A helical surface on which acidic side chains lie beside exposed hydrophobic ones poses a chemical problem: a binder must cover the nonpolar groups without stranding charges away from water. Such a site occurs on our target, a GrdX family protein from Eubacteriales Family XIII. Incertae Sedis. All structures and binding effects described here are computed, and none has been measured.

Target sequence: MNYVVLTNNPLTKQLVEEKTSHELQFIDGSVQAVLSKCEERFSKGNHFLAADPMGGRRARPFPYLTIILEKGKDAALEDWERIADYSVLNGKRIDKYINNSERLNEDFRILDYSLTKTALKL

Starting nanobody, numbered sequentially rather than by an antibody scheme: QVQLVESGGGLVQAGGSLRLSCAASGFTSSSYYTHWYRQAPGKEREWVAAIININDKIHYADSVKGRFTISRDNAKNTVYLQMNSLKPEDTAVYYCNVLARNSSGSSGSYWGQGTQVTVSS

Predicted structure:
């Protein structure tokens, strides 16, 4: 199974490049930039969510996001709704993380990496 | 029952303009996503533009950026595609697609009948 991985996390970029043959798009930007790229993929067609980016629970607002897509059919309304819900939750909490220490941001990078590793079964 | 009606197609000289409309009915308005696609004879259907009603985000295909503008009139439940600086390669049947929930709450992907756009050189 070859996924398409969208991420702004350099640790996750490294994981995907070193341990998989999945397609990777690295976004040097915010969580909102990652979401916008996901919306572009949905709009072009032939892409849908392979995994819930929040694991089916309320998202924790943090500065890194990895979205895992699969090809083969168009995104359903439910896929769009999931990323829209994430965008609203993230937007409400982004200011609380604007002054994160580098150590806290490192912890968020490691968390996103670990969630991605689990979702890719690595 | 979800229904979509495209209109505004026609014959136009290169460099001209047309405005397409997609009038929608029969679905709940809380969350829906409207796309324009086009299909030329003998080619695969190509995405053109999208508008996301919940956050007003807009996306365009690279081939139409700067020339086409998508917009929405919530009072009329209608999405528009303003097409400027038209080229012969824009010639196609243009389709409106809506992802929405119908009146029964079921999600679906709905398509209009299409409207022909022909751009002569």
């Amino acid at each position: 199974m070859n996924y398409v991985v969208l991420t702004n996390n350099p640790l996750t970029k490294q994981l995907v490049e070193e341990k998989t043959s999945h397609e990777l798009q690295f976004i040097d930007g915010s969580v909102q930039a990652v979401l916008s790229k996901c919306e572009e993929r949905f709009s072009k067609g032939n892409h849908f969510l392979a995994a819930d980016p929040m694991g089916g629970r309320r998202a924790r607002p943090f500065p890194y996001l990895t979205i895992i897509l699969e090809k083969g059919k168009d995104a359903a309304l439910e896929d769009w709704e999931r990323i829209a819900d994430y965008s609203v939750l993230n937007g409400k909490r982004i200011d609380k993380y604007i002054n994160n220490s580098e150590r806290l941001n490192e912890d968020f990078r490691i968390l996103d990496y670990s969630l991605t590793k689990t979702a890719l079964k690595l | 029952q979800v229904q979509l009606v495209e209109s505004g197609g026609g014959l136009v000289q290169a460099g001209g303009s047309l405005r397409l409309s997609c009038a929608a009915s029969g679905f709940t308005s809380s969350s829906y996503y409207t796309h324009w696609y086009r299909q030329a004879p003998g080619k695969e259907r190509e995405w053109v533009a999208a508008i996301i009603n919940i956050n007003d985000k807009i996306h365009y295909a690279d081939s139409v950026k700067g020339r086409f503008t998508i917009s929405r009139d919530n009072a009329k439940n209608t999405v528009y595609l303003q097409m400027n600086s038209l080229k012969p390669e824009d010639t196609a049947v243009y389709y409106c697609n809506v992802l929405a929930r119908n009146s029964s709450g079921s999600s679906g992907s709905y398509w209009g009948q299409g409207t022909q756009v022909t751009v002569s050189s």

The starting design is the initial running best, and mutations are always in the binder. The first variant changes Arg101 to Ser. This CDR3 arginine lies against target Leu77 and forms salt bridges with target Glu78 and Glu81. The mutation is predicted to impair binding. No reliable pose emerges, but serine is short and neutral, so the lost ion pairs are the likely cost.

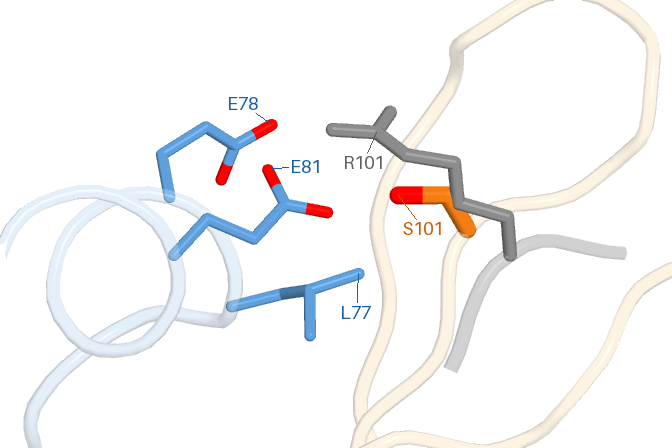
Arg101 to Ser near target Leu77, Glu78 and Glu81, overlaid on the earlier pose, with the old side chain gray, the new one orange and target residues blue. Throughout, dashed lines are the polar contacts of just the one model drawn; the discussion ignores those that don't recur across predictions.

The next variant combines Arg101 to Ser with Leu99 to Asn, replacing a CDR3 leucine that rests on target Trp80. It ranks far lower than the running best, and its placement is uncertain. Since it fares worse than the serine alone, a small polar amide probably suits the neighboring indole poorly.

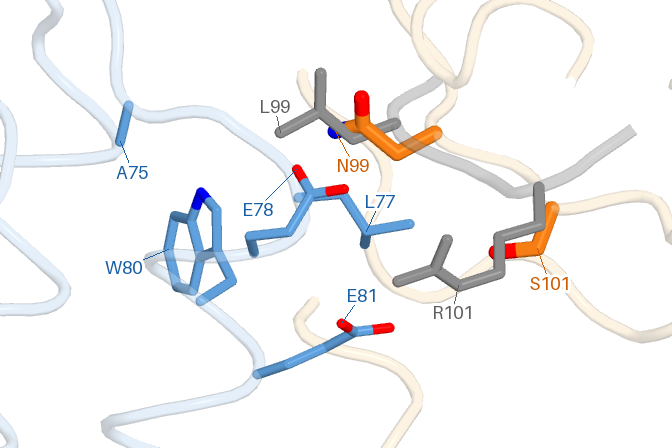
Leu99 to Asn and Arg101 to Ser, overlaid near target Leu77, Glu78, Trp80 and Glu81.

Now take Ser31 to Thr, Tyr33 to Asn, Ala100 to Pro and Arg101 to Leu together. In CDR1, Ser31 has no lasting contact, while Tyr33 covers target Leu77 and Trp80; binder Ala100 only grazes that leucine. By the model, binding is much less likely. The pose is unresolved, and losing both the ring and the charge is a plausible cause, although proline could also distort CDR3.

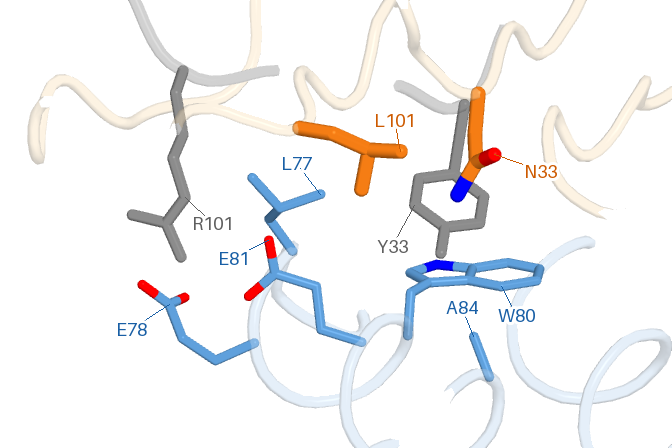
Arg101 to Leu and Tyr33 to Asn, overlaid near target Leu77, Glu78, Trp80 and Glu81.

Tyr33 to Arg and Ala100 to Glu put charges at two of those positions beside target Leu77. The pair is predicted to impair binding severely. No dependable structure results, but charged groups may be poor substitutes for a ring covering nonpolar surface.

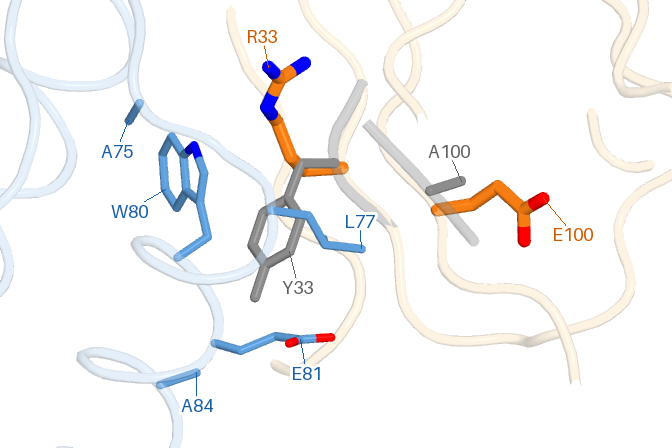
Tyr33 to Arg and Ala100 to Glu, overlaid near target Leu77, Trp80 and Glu81.

Ser31 to Gly removes a side chain with no steady partner, while Leu99 to Ile reshapes the one on target Trp80. This variant ranks lower. It cannot be placed with confidence, and either glycine's flexibility or isoleucine's branching near the backbone could be responsible.

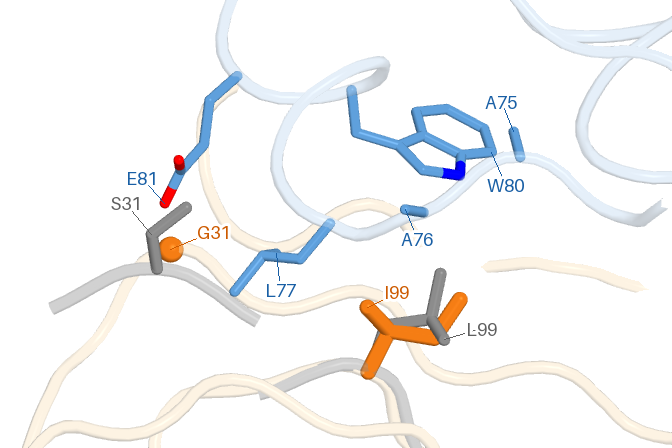
Leu99 to Ile and Ser31 to Gly, overlaid near target Leu77, Trp80 and Glu81.

Arg101 to Lys keeps the positive charge that pairs with target Glu78 and Glu81. The model finds this variant less likely to bind. Its geometry is uncertain, but charge alone seems insufficient: arginine's broad guanidinium can span two carboxylates more readily than lysine's amine.

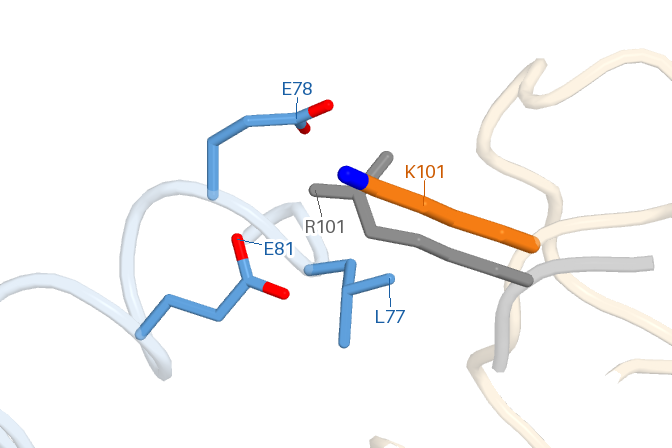
Arg101 to Lys beside target Leu77, Glu78 and Glu81.

Combining Leu99 to Ile with Arg101 to Lys alters the partners of target Trp80 and those glutamates at once. The result ranks lower, with no trustworthy pose. Isoleucine apparently does not make up for the missing arginine, and the starting design remains the running best.

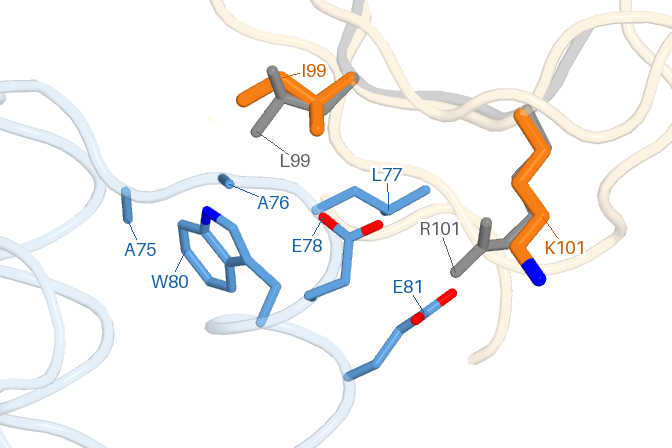
Leu99 to Ile and Arg101 to Lys, overlaid near target Leu77, Glu78, Trp80 and Glu81.

In CDR2, consider Ile54 to Val with Lys57 to Arg. The isoleucine just brushes target Ala84, and the lysine forms a salt bridge with target Glu39. This variant is predicted to improve binding greatly and becomes the running best. Val54 settles against the alanine, while Arg57 keeps the salt bridge, lies along target Ser36 and Glu39, and hydrogen bonds to target Gln32 and Ser87. That wider network probably helps, although neither mutation is tested alone.

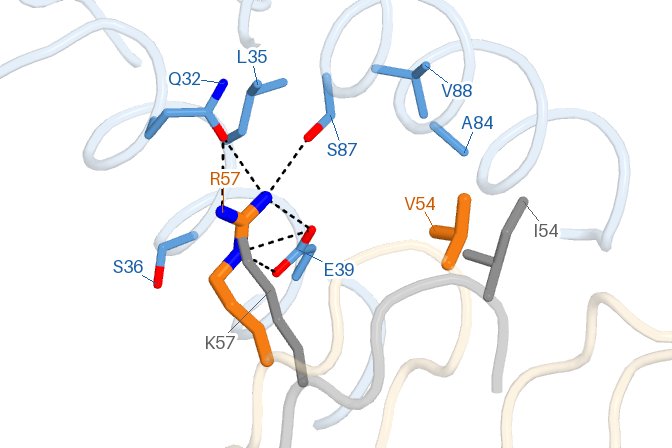
Lys57 to Arg and Ile54 to Val among target Gln32, Ser36, Glu39, Ala84 and Ser87.

Tyr33 to Phe removes the hydroxyl from the ring on target Leu77 and Trp80. The variant ranks higher and is carried forward. The ring now also contacts target Glu81 and Ala84; nearby, binder Val54 reaches target Val88, and binder Asn55 gains a hydrogen bond to target Ser87. Losing the hydroxyl may let the loops sit closer to the helix.

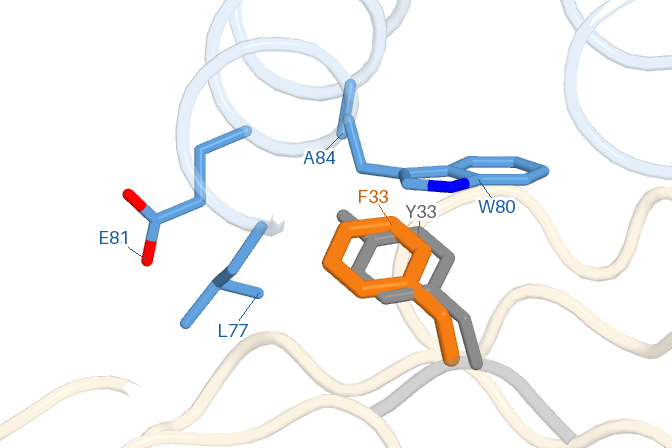
Tyr33 to Phe beside target Leu77, Trp80, Glu81 and Ala84.

Another variant carries Asn55 to Tyr, Arg57 to His, His59 to Arg and Arg101 to Leu. The three original CDR2 residues all make polar contacts with target Glu39, and Arg101 pairs with target Glu78 and Glu81. Binding becomes far less likely, by the model. Without a credible pose, we can only infer that disturbing both polar networks is costly.

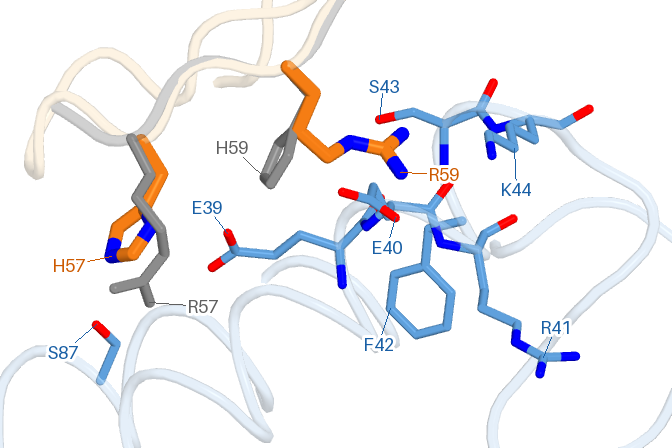
Arg57 to His and His59 to Arg, overlaid near target Glu39, Glu40, Ser43 and Ser87.

Ser107 to Leu replaces a CDR3 residue that touches target Leu77 and hydrogen bonds to target Glu78. It ranks far lower. The new leucine contacts target Leu77 and Trp80, but the hydrogen bond is gone and the binder docks differently, suggesting that the bulk does not fit the earlier arrangement.

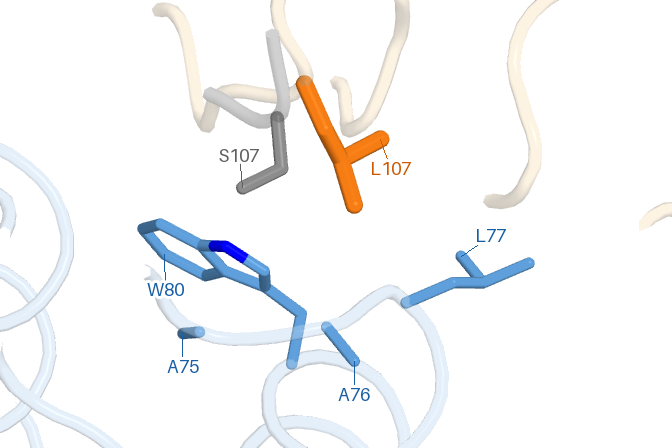
Ser107 to Leu near target Leu77 and Trp80, with the old binder overlaid on the new pose.

Ser107 to Ile comes with Ile52 to Trp, which enlarges a CDR2 residue lying against target Glu39 and Trp80. Together they are predicted to impair binding. The pose again shifts, with Ile107 on target Leu77 and Trp80 and binder Trp52 on target Val88. Crowding at either position could explain this.

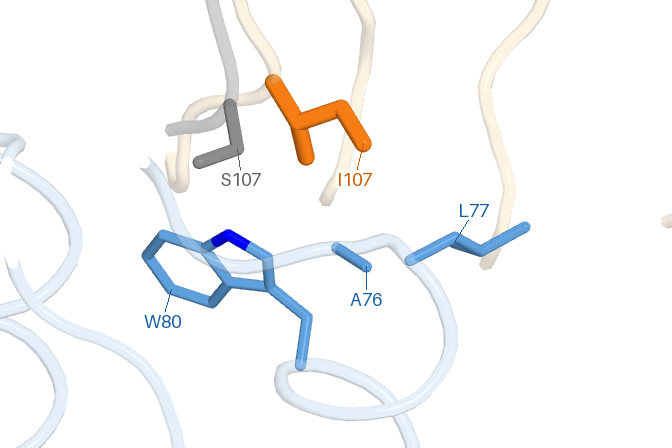
Ser107 to Ile near target Ala76, Leu77 and Trp80, with the old binder overlaid on the new pose.

Next come Ser31 to Arg, Leu99 to Arg, Ser106 to Gln and Ser109 to Asp. Of the old residues, only Leu99 has a steady partner, target Trp80. This variant ranks higher and becomes the running best. Arg31 forms salt bridges with target Glu81 and Asp85, whereas Arg99 only skims the surface and Gln106 and Asp109 make no lasting contact. Binder His35 gains a hydrogen bond to target Ser43, and binder Ser107 loses its bond to target Glu78. The new ion pairs are a likely benefit, but no variant isolates them.

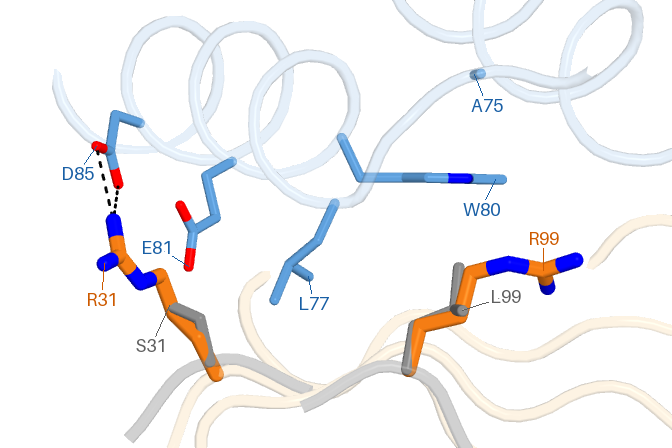
Ser31 to Arg and Leu99 to Arg near target Leu77, Trp80, Glu81 and Asp85.

Ile52 to Asn puts a polar group of similar size where isoleucine meets target Glu39 and Trp80. By the model, the variant is less likely to bind. Asn52 hydrogen bonds to that glutamate but gives up the packing; binder Arg31 also loses its salt bridge to target Glu81, and binder Val54 leaves target Val88. The hydrogen bond apparently does not repay the lost nonpolar contact.

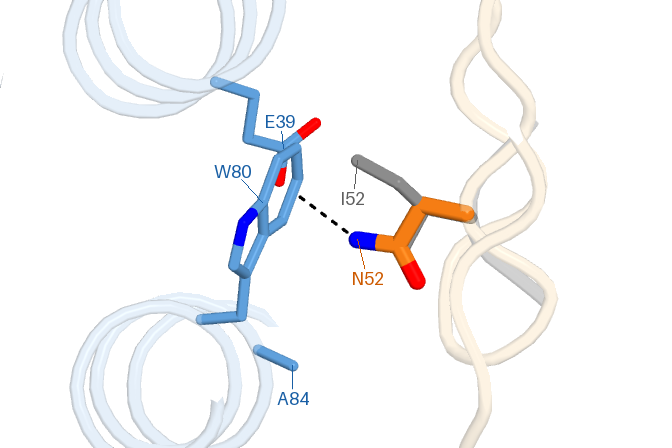
Ile52 to Asn beside target Glu39, Trp80 and Ala84.

Consider Arg31 to Leu, Ile52 to Thr, Arg99 to Lys and Arg101 to Lys. These replace the salt-bridge partners of target Glu78, Glu81 and Asp85, and two neighbors of target Trp80. The variant ranks far lower. Leu31 contacts target Glu81 and Ala84, and Lys101 rests on target Leu77, but neither forms a salt bridge. Thr52 and Lys99 make only glancing contact, and binder His35 loses its hydrogen bond. Lost ion pairs and looser packing probably both contribute.

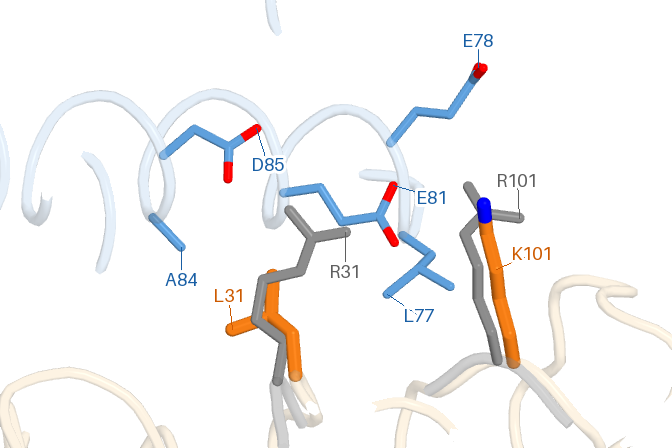
Arg101 to Lys and Arg31 to Leu near target Leu77, Glu78, Glu81, Ala84 and Asp85.

The overall best design carries Ser31 to Arg, Tyr33 to Phe, Ile54 to Val, Lys57 to Arg, Leu99 to Arg, Ser106 to Gln and Ser109 to Asp. It ranks far higher than the start, and its interface is predicted with confidence.

Final sequence: QVQLVESGGGLVQAGGSLRLSCAASGFTSSRYFTHWYRQAPGKEREWVAAIINVNDRIHYADSVKGRFTISRDNAKNTVYLQMNSLKPEDTAVYYCNVRARNSSGQSGDYWGQGTQVTVSS

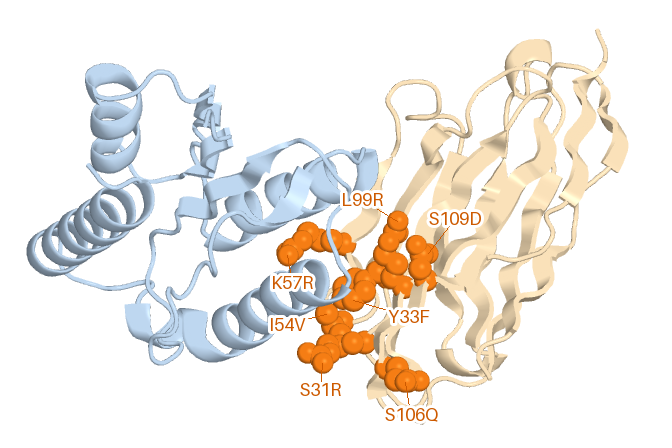
The final complex, with the target pale blue, the binder pale orange and side chains that differ from the start as orange spheres.

The predictions favor a snug nonpolar center bordered by arginines. Binder Phe33 and Ile52 cover the patch around target Leu77 and Trp80, and binder Val54 meets target Ala84 and Val88. Binder Arg31 and Arg101 pair with the target's Glu78, Glu81 and Asp85 cluster, while binder Arg57, Asn55 and His59 supply polar partners for target Glu39. Binder His35 and framework Trp47 lie against target Ser43, though neither is varied.

The predictions argue against replacing binder Arg101, even with lysine, making position 52 polar, or putting a bulky hydrophobic residue at 107. Less directly, since the evidence comes from combined mutations, they also favor keeping an aromatic ring at 33 and leaving the CDR2 polar network intact.